Student: What surface of the target, a DUF374 domain-containing protein from Anaerosporobacter, does this nanobody cover? Here are the sequences.

Target: MVGDKIAGYWHGDSYSSQLLMRHMGRRHNKVTVLVTADRRGDYIERMLASYHGNVLRAHDGFGMKEVYREIIEYAKNEEGTFATSLDGPLGPYHEPKKLVFFLAEKAKKEMVFLQFNYSHCISMKNRWDQYKIPLPFTKITIRVNDLGMITKKNLKEYKNLLQEF

Starting nanobody: QVQLVESGGGLVQAGGSLRLSCAASGAGASKLSMTWFRQAPGKEREFVAAVSSSGVLTTYLPSVKGRFTISRDNAKNTVYLQMSSLKPEDTAVYYCGGLGKGLSKRSEDYEYWGQGTQVTVSS

Structure prediction before any mutation:
Amino acid sequence: MVGDKIAGYWHGDSYSSQLLMRHMGRRHNKVTVLVTADRRGDYIERMLASYHGNVLRAHDGFGMKEVYREIIEYAKNEEGTFATSLDGPLGPYHEPKKLVFFLAEKAKKEMVFLQFNYSHCISMKNRWDQYKIPLPFTKITIRVNDLGMITKKNLKEYKNLLQEF
Amino acid sequence: QVQLVESGGGLVQAGGSLRLSCAASGAGASKLSMTWFRQAPGKEREFVAAVSSSGVLTTYLPSVKGRFTISRDNAKNTVYLQMSSLKPEDTAVYYCGGLGKGLSKRSEDYEYWGQGTQVTVSS
């Protein structure tokens, strides 16, 4: 996964997604991750600081429209892959947010869906996102599914782009 | 028309702290995204930290995260860079850049610049 993309993943795969983003950053790929201003965002930012990844922090107390307007302008100005969860930050589980696809359409970047499979993991079933932590010696298979360019046409039916997965 | 004035630089020992200010004035100053860059002798101007015009978005150079904090006071049209745990490699002239639309880490995208303020960190 190299180049100028919007990369979406399920929030429950955030741990493994961040490991992938760290790997890509160590290979000098430009990667930006959107995180909240809370302690989890601090942890993610610290993890990414060991390589060339960029973290964009979104602070609380602002309307979603204002937040996305500024995120779109950032994504237009910066080269590289912008990674964010499809169903976060608050779910529901595996319900993709239209705003992520809207970001791809407005930034004129192709979109990919990162699909994770684990041979062994802990799944936190009591969380809305069923958060997965890979176990030692697990095999993590990452499928990069190309969703292509998001246009005004396919944005109206954006859930169909994820229907096979 | 938009003017940016940096202040707060100086000489400090390693491990010390400084707070830089960038005061913006003129028509449209309240709508600028504001970014700190720095330039050491013989080096390219380097992104340090940025805050969007609303204050909702911030981003940092990874090597300063956890040590530097950018903030803004929109009532005063002023952006601050709180620097702590300073290291000799932080020695540079610090510049404030303003951008009327969006937020960028590339210095060539910025429309307005201050004169710079020197930060020197002794070992």

Tutor: The modelled site spans a strand, neighboring helices and adjoining loops, mixing acidic and hydrophobic side chains. All structures and binding effects here are computed, not measured. Numbering runs sequentially along each chain, without an antibody scheme.

Student: The first candidate has L to I at position 57, in CDR2, and L to N at position 103, in CDR3. How does it fare?

Tutor: It is inferior by the score. Neither it nor the starting design has a reliable placement on the target, so contacts cannot explain why. The start remains the current lead.

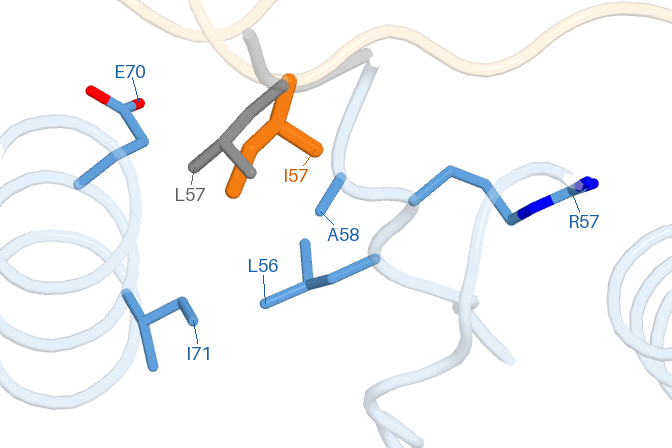
L to I at position 57 near target L56, A58 and I71, with the old side chain gray, the new one orange and target residues blue. Throughout, dashed lines are the polar contacts of just the one model drawn; a bond that most other predictions lack is treated as absent in the text.

Student: What about S to K at position 53, in CDR2?

Tutor: Predicted binding is essentially unchanged. Lysine adds length and positive charge, but the placement stays uncertain, and the edit is set aside.

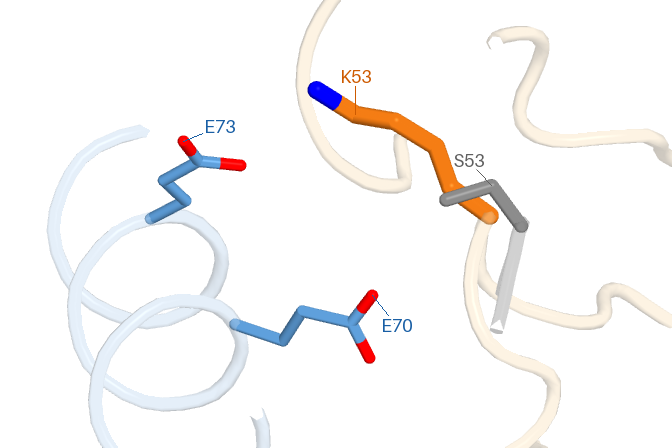
S to K at position 53, with target E70 and E73.

Student: And V to H at position 56, in the same loop?

Tutor: The predicted effect is neutral. A polar ring replaces a small hydrophobic group without settling where the nanobody sits, so valine stays.

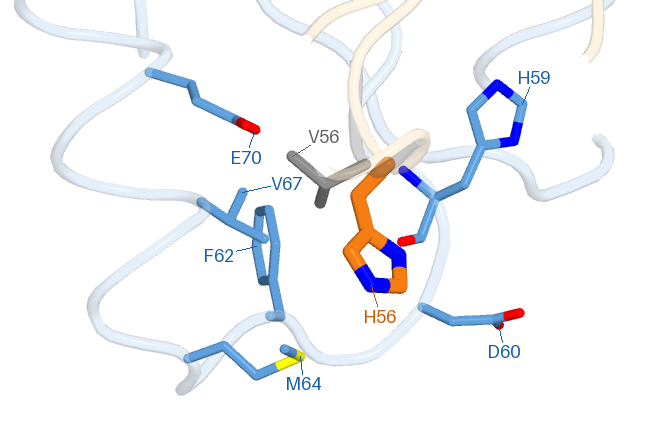
V to H at position 56, with target H59, D60 and V67.

Student: What does L to I at position 103 do?

Tutor: It is predicted to strengthen binding, and becomes the current lead. The nanobody now has a credible pose, with its I103 resting against target Y74 and hydrogen bonding through its backbone to target N77. Isoleucine branches closer to the backbone than leucine, which may suit the tyrosine ring or steady the loop.

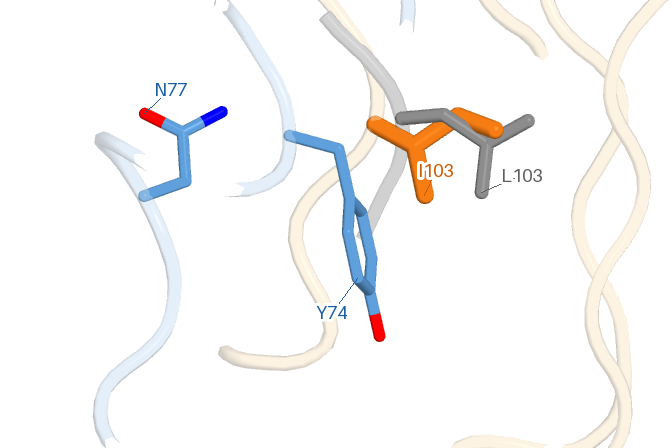
L to I at position 103, with target Y74 and N77.

Student: Suppose we add S to L at position 54 and L to I at position 57.

Tutor: The pair is predicted to destabilize the complex severely, leaving no dependable pose. In the current lead, binder S54 hydrogen bonds to target E70, while binder L57 nestles among target L56, A58, E70 and I71. Leucine lacks serine's hydroxyl and isoleucine reshapes the packing, so either could be responsible.

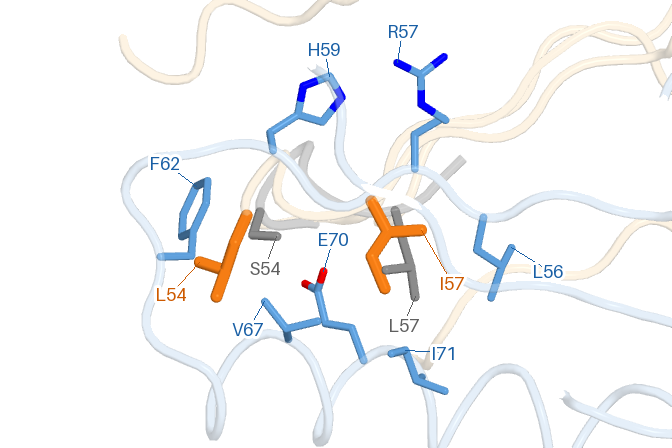
S to L at position 54 and L to I at position 57, with target L56, E70 and I71.

Student: How about G to N at position 102, in CDR3?

Tutor: The predicted effect is strongly negative. The glycine only grazes target E73 and N77, yet with asparagine the placement becomes uncertain. Perhaps the loop needs glycine's flexibility, or has no room for a side chain.

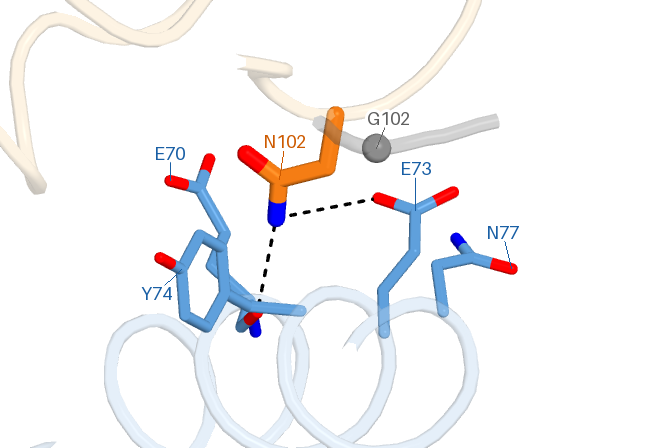
G to N at position 102, with target E73, Y74 and N77.

Student: What happens with L to F at position 57 and R to Y at position 106?

Tutor: Together they are predicted to weaken binding greatly, and no clear pose survives. Phenylalanine may crowd the leucine's hydrophobic patch, while tyrosine may miss the hydrogen bond from binder R106, in CDR3, to the backbone of target N77. Their effects cannot be separated.

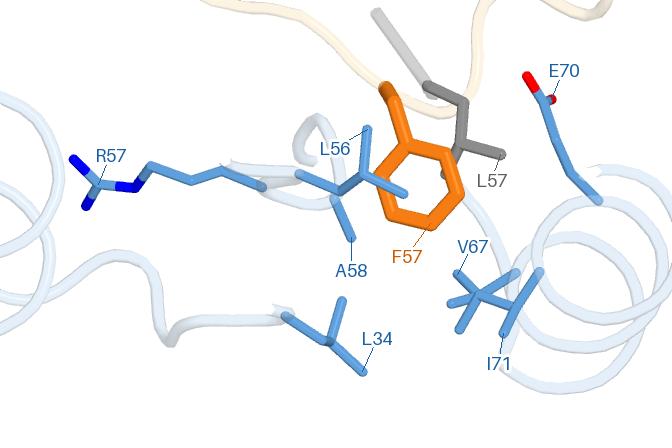
L to F at position 57, with target L56, A58 and I71.

Student: And S to K at position 53 with V to F at position 56?

Tutor: This candidate is superior by the score, and both edits enter the current lead. Binder F56 keeps valine's backbone hydrogen bond with target H59 and its packing on V67, and trades contact with A58 for H59 and D60. Binder K53 merely brushes target E66 and E70, much as serine brushed E70. In CDR3, G102 gains a backbone bond to target E73, while I103 loses its bond to target N77 and K105 its packing on target E78.

The ring's broader surface may help. The lysine is neutral alone, but in a design with no settled pose, so neither edit can take sole credit.

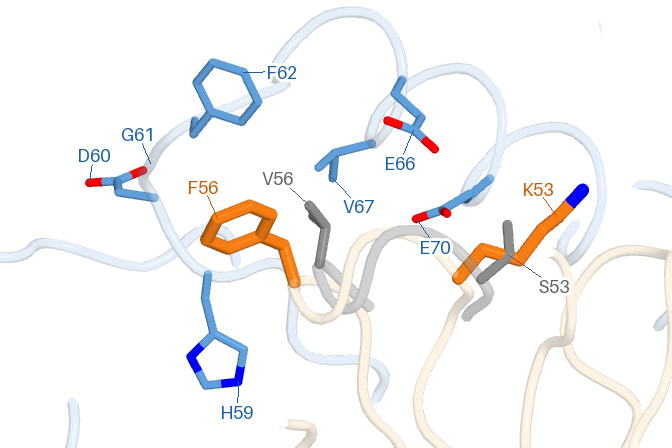
V to F at position 56 and S to K at position 53, with target H59, D60, E66, V67 and E70.

Student: What follows from T to D at position 58, in CDR2?

Tutor: It is predicted to diminish binding, so threonine stays. Aspartate preserves the backbone pairing with target R57 and a hydrogen bond to target H59, but no longer packs on that histidine, plausibly for lack of threonine's methyl group. Binder K65 also comes near target R57, bringing positive charges together.

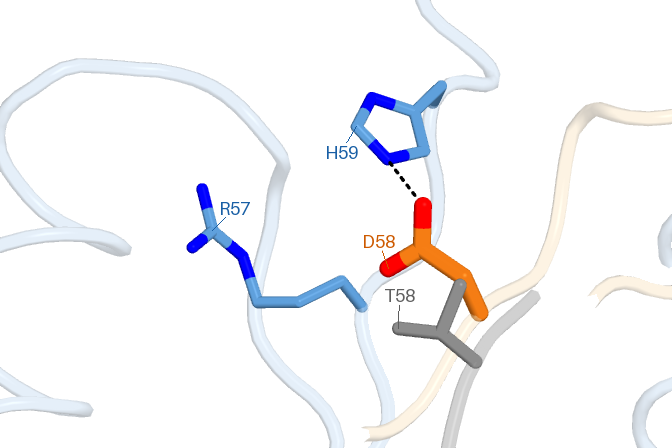
T to D at position 58, with target R57 and H59.

Student: Next come T to V at position 59 and K to L at position 101.

Tutor: That candidate is far inferior by the score, with no trustworthy pose. Binder T59, in CDR2, hydrogen bonds to the backbone of target V55 and packs on L56; valine has a similar shape but no hydroxyl. Binder K101, in CDR3, hardly meets target E73, though its charge may suit this acidic helix. Either loss could matter.

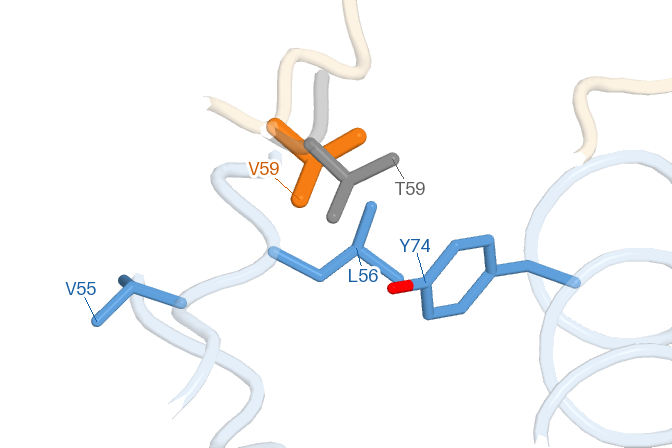
T to V at position 59, with target V55, L56 and Y74.

Student: What about K to H at position 105, in CDR3?

Tutor: The edit is predicted to boost binding and joins the current lead. Lysine only skims target N54, Y74 and E78, whereas histidine packs against them, with a hydrogen bond to Y74 and a backbone bond to E78. A compact polar ring seems to fit better than a flexible chain. Binder K101 and I103 also gain backbone bonds to target N77, although binder G102 loses its bond to target E73.

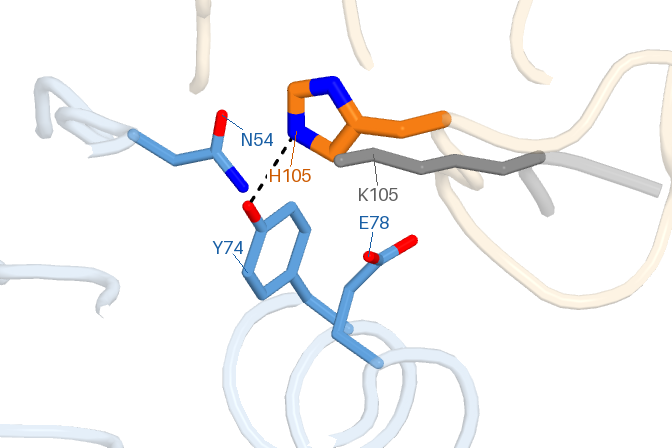
K to H at position 105, with target N54, Y74 and E78.

Student: And S to N at position 52, in CDR2?

Tutor: The predicted effect is sharply negative. Like serine, asparagine packs on and hydrogen bonds to target E70. However, nearby binder S54 loses its bonds to E70 and its packing on target E66, suggesting that the larger side chain displaces the loop.

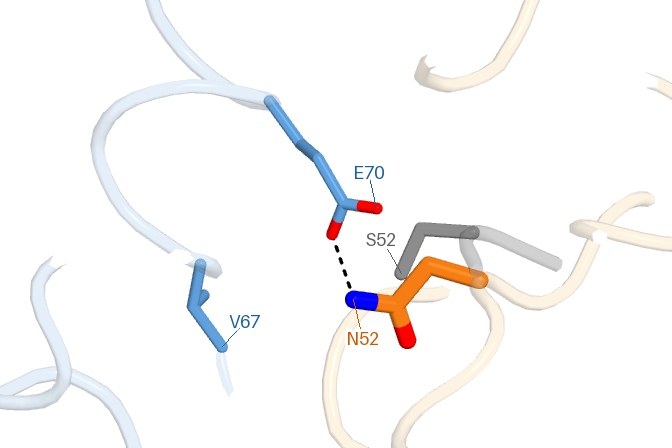
S to N at position 52, with target V67 and E70.

Student: Does S to A at position 104, in CDR3, matter?

Tutor: It is about level by the score and is not kept. Serine lightly touches target N77 and E78; alanine packs on N77, while binder D109 approaches the similarly charged target E78. The hydroxyl appears dispensable.

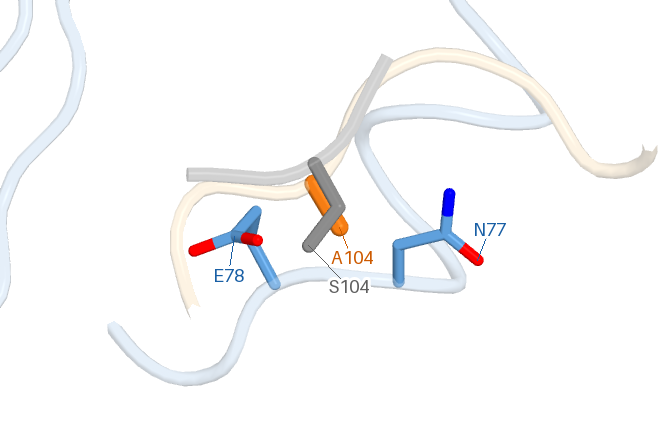
S to A at position 104, with target N77 and E78.

Student: How does S to D at position 54 fare?

Tutor: It is predicted to diminish binding substantially. The backbone bond to target E70 remains, but the side-chain bond and the packing on target E66 vanish. Aspartate puts a negative charge beside E70, and the likely repulsion seems to outweigh new contacts from binder F56 and S104.

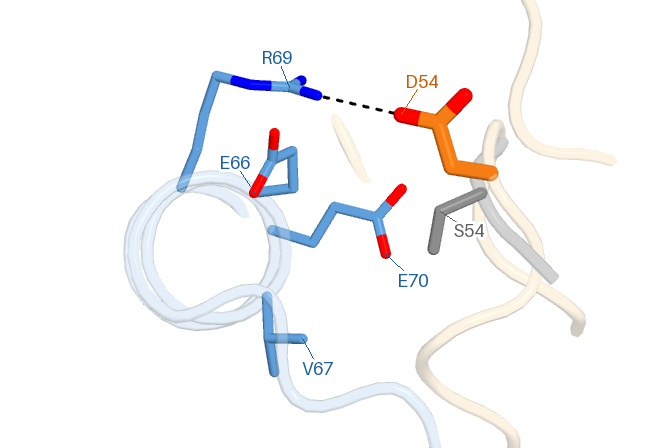
S to D at position 54, with target E66, R69 and E70.

Student: What about S to D at position 52 with F to Y at position 56?

Tutor: They are predicted to destabilize the complex markedly. Binder D52 replaces a hydrogen bond to target E70 with a like-charge encounter, and binder S54 again loses its hold on E70, although binder K53 gains a salt bridge there. Binder Y56 retains phenylalanine's contacts and adds target M64. That makes aspartate the likelier cause, but tyrosine is untested alone.

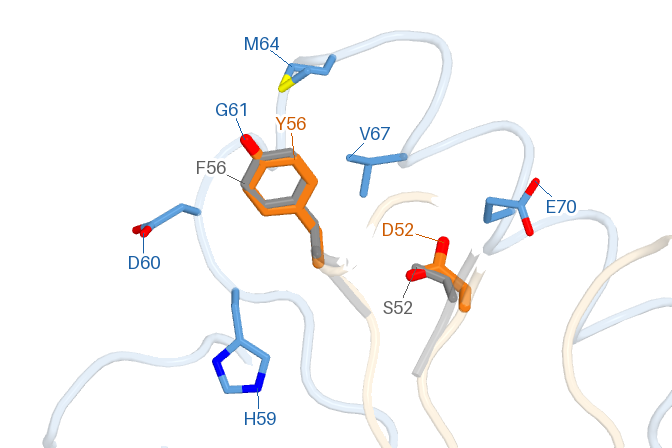
S to D at position 52 and F to Y at position 56, with target H59, M64 and E70.

Student: And I to A at position 103?

Tutor: It is predicted to weaken binding drastically, and the pose becomes unreliable. Alanine is probably too short to cover target Y74 as isoleucine does. Since leucine also gives no firm placement, shape seems to count as well as size.

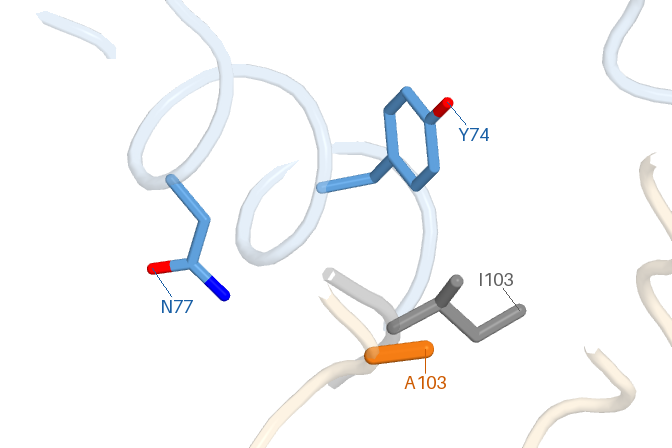
I to A at position 103, with target Y74 and N77.

Student: Which design is best overall?

Tutor: The current lead, carrying K53, F56, I103 and H105. It is far superior to the start by the score, and its predicted interface is confident.

Final nanobody: QVQLVESGGGLVQAGGSLRLSCAASGAGASKLSMTWFRQAPGKEREFVAAVSKSGFLTTYLPSVKGRFTISRDNAKNTVYLQMSSLKPEDTAVYYCGGLGKGISHRSEDYEYWGQGTQVTVSS

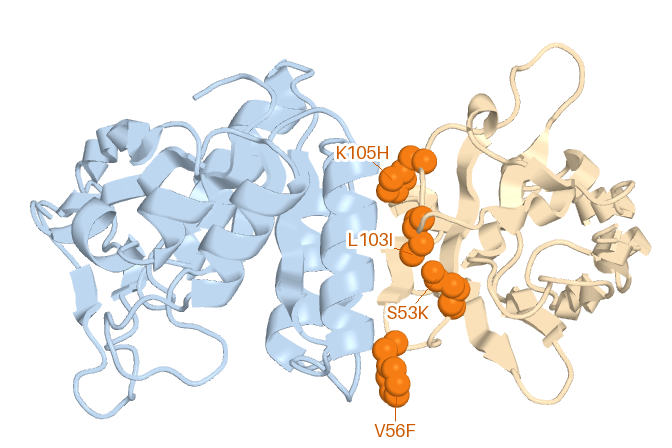
The whole final complex, with the target pale blue, the binder pale orange and side chains that differ from the start as orange spheres.

Student: So what does this target want from a binder?

Tutor: In CDR2, the predictions favor small, uncharged hydrogen-bond donors at binder positions 52 and 54, facing target E70. Binder F56 and T58 pair their backbones with target H59 and R57, and both side chains pack on H59. Leucine at binder position 57 and threonine at 59 complete the contact along that strand, though the evidence for those, as for F56, comes from paired edits.

In CDR3, they favor glycine at 102, isoleucine at 103 against target Y74, and histidine at 105 among target N54, Y74 and E78, with binder K101, I103 and R106 hydrogen bonding to target N77. Binder position 104 tolerates serine or alanine.

They argue against negative charge or extra bulk beside target E70, aspartate at binder position 58, and shrinking the side chain that covers target Y74.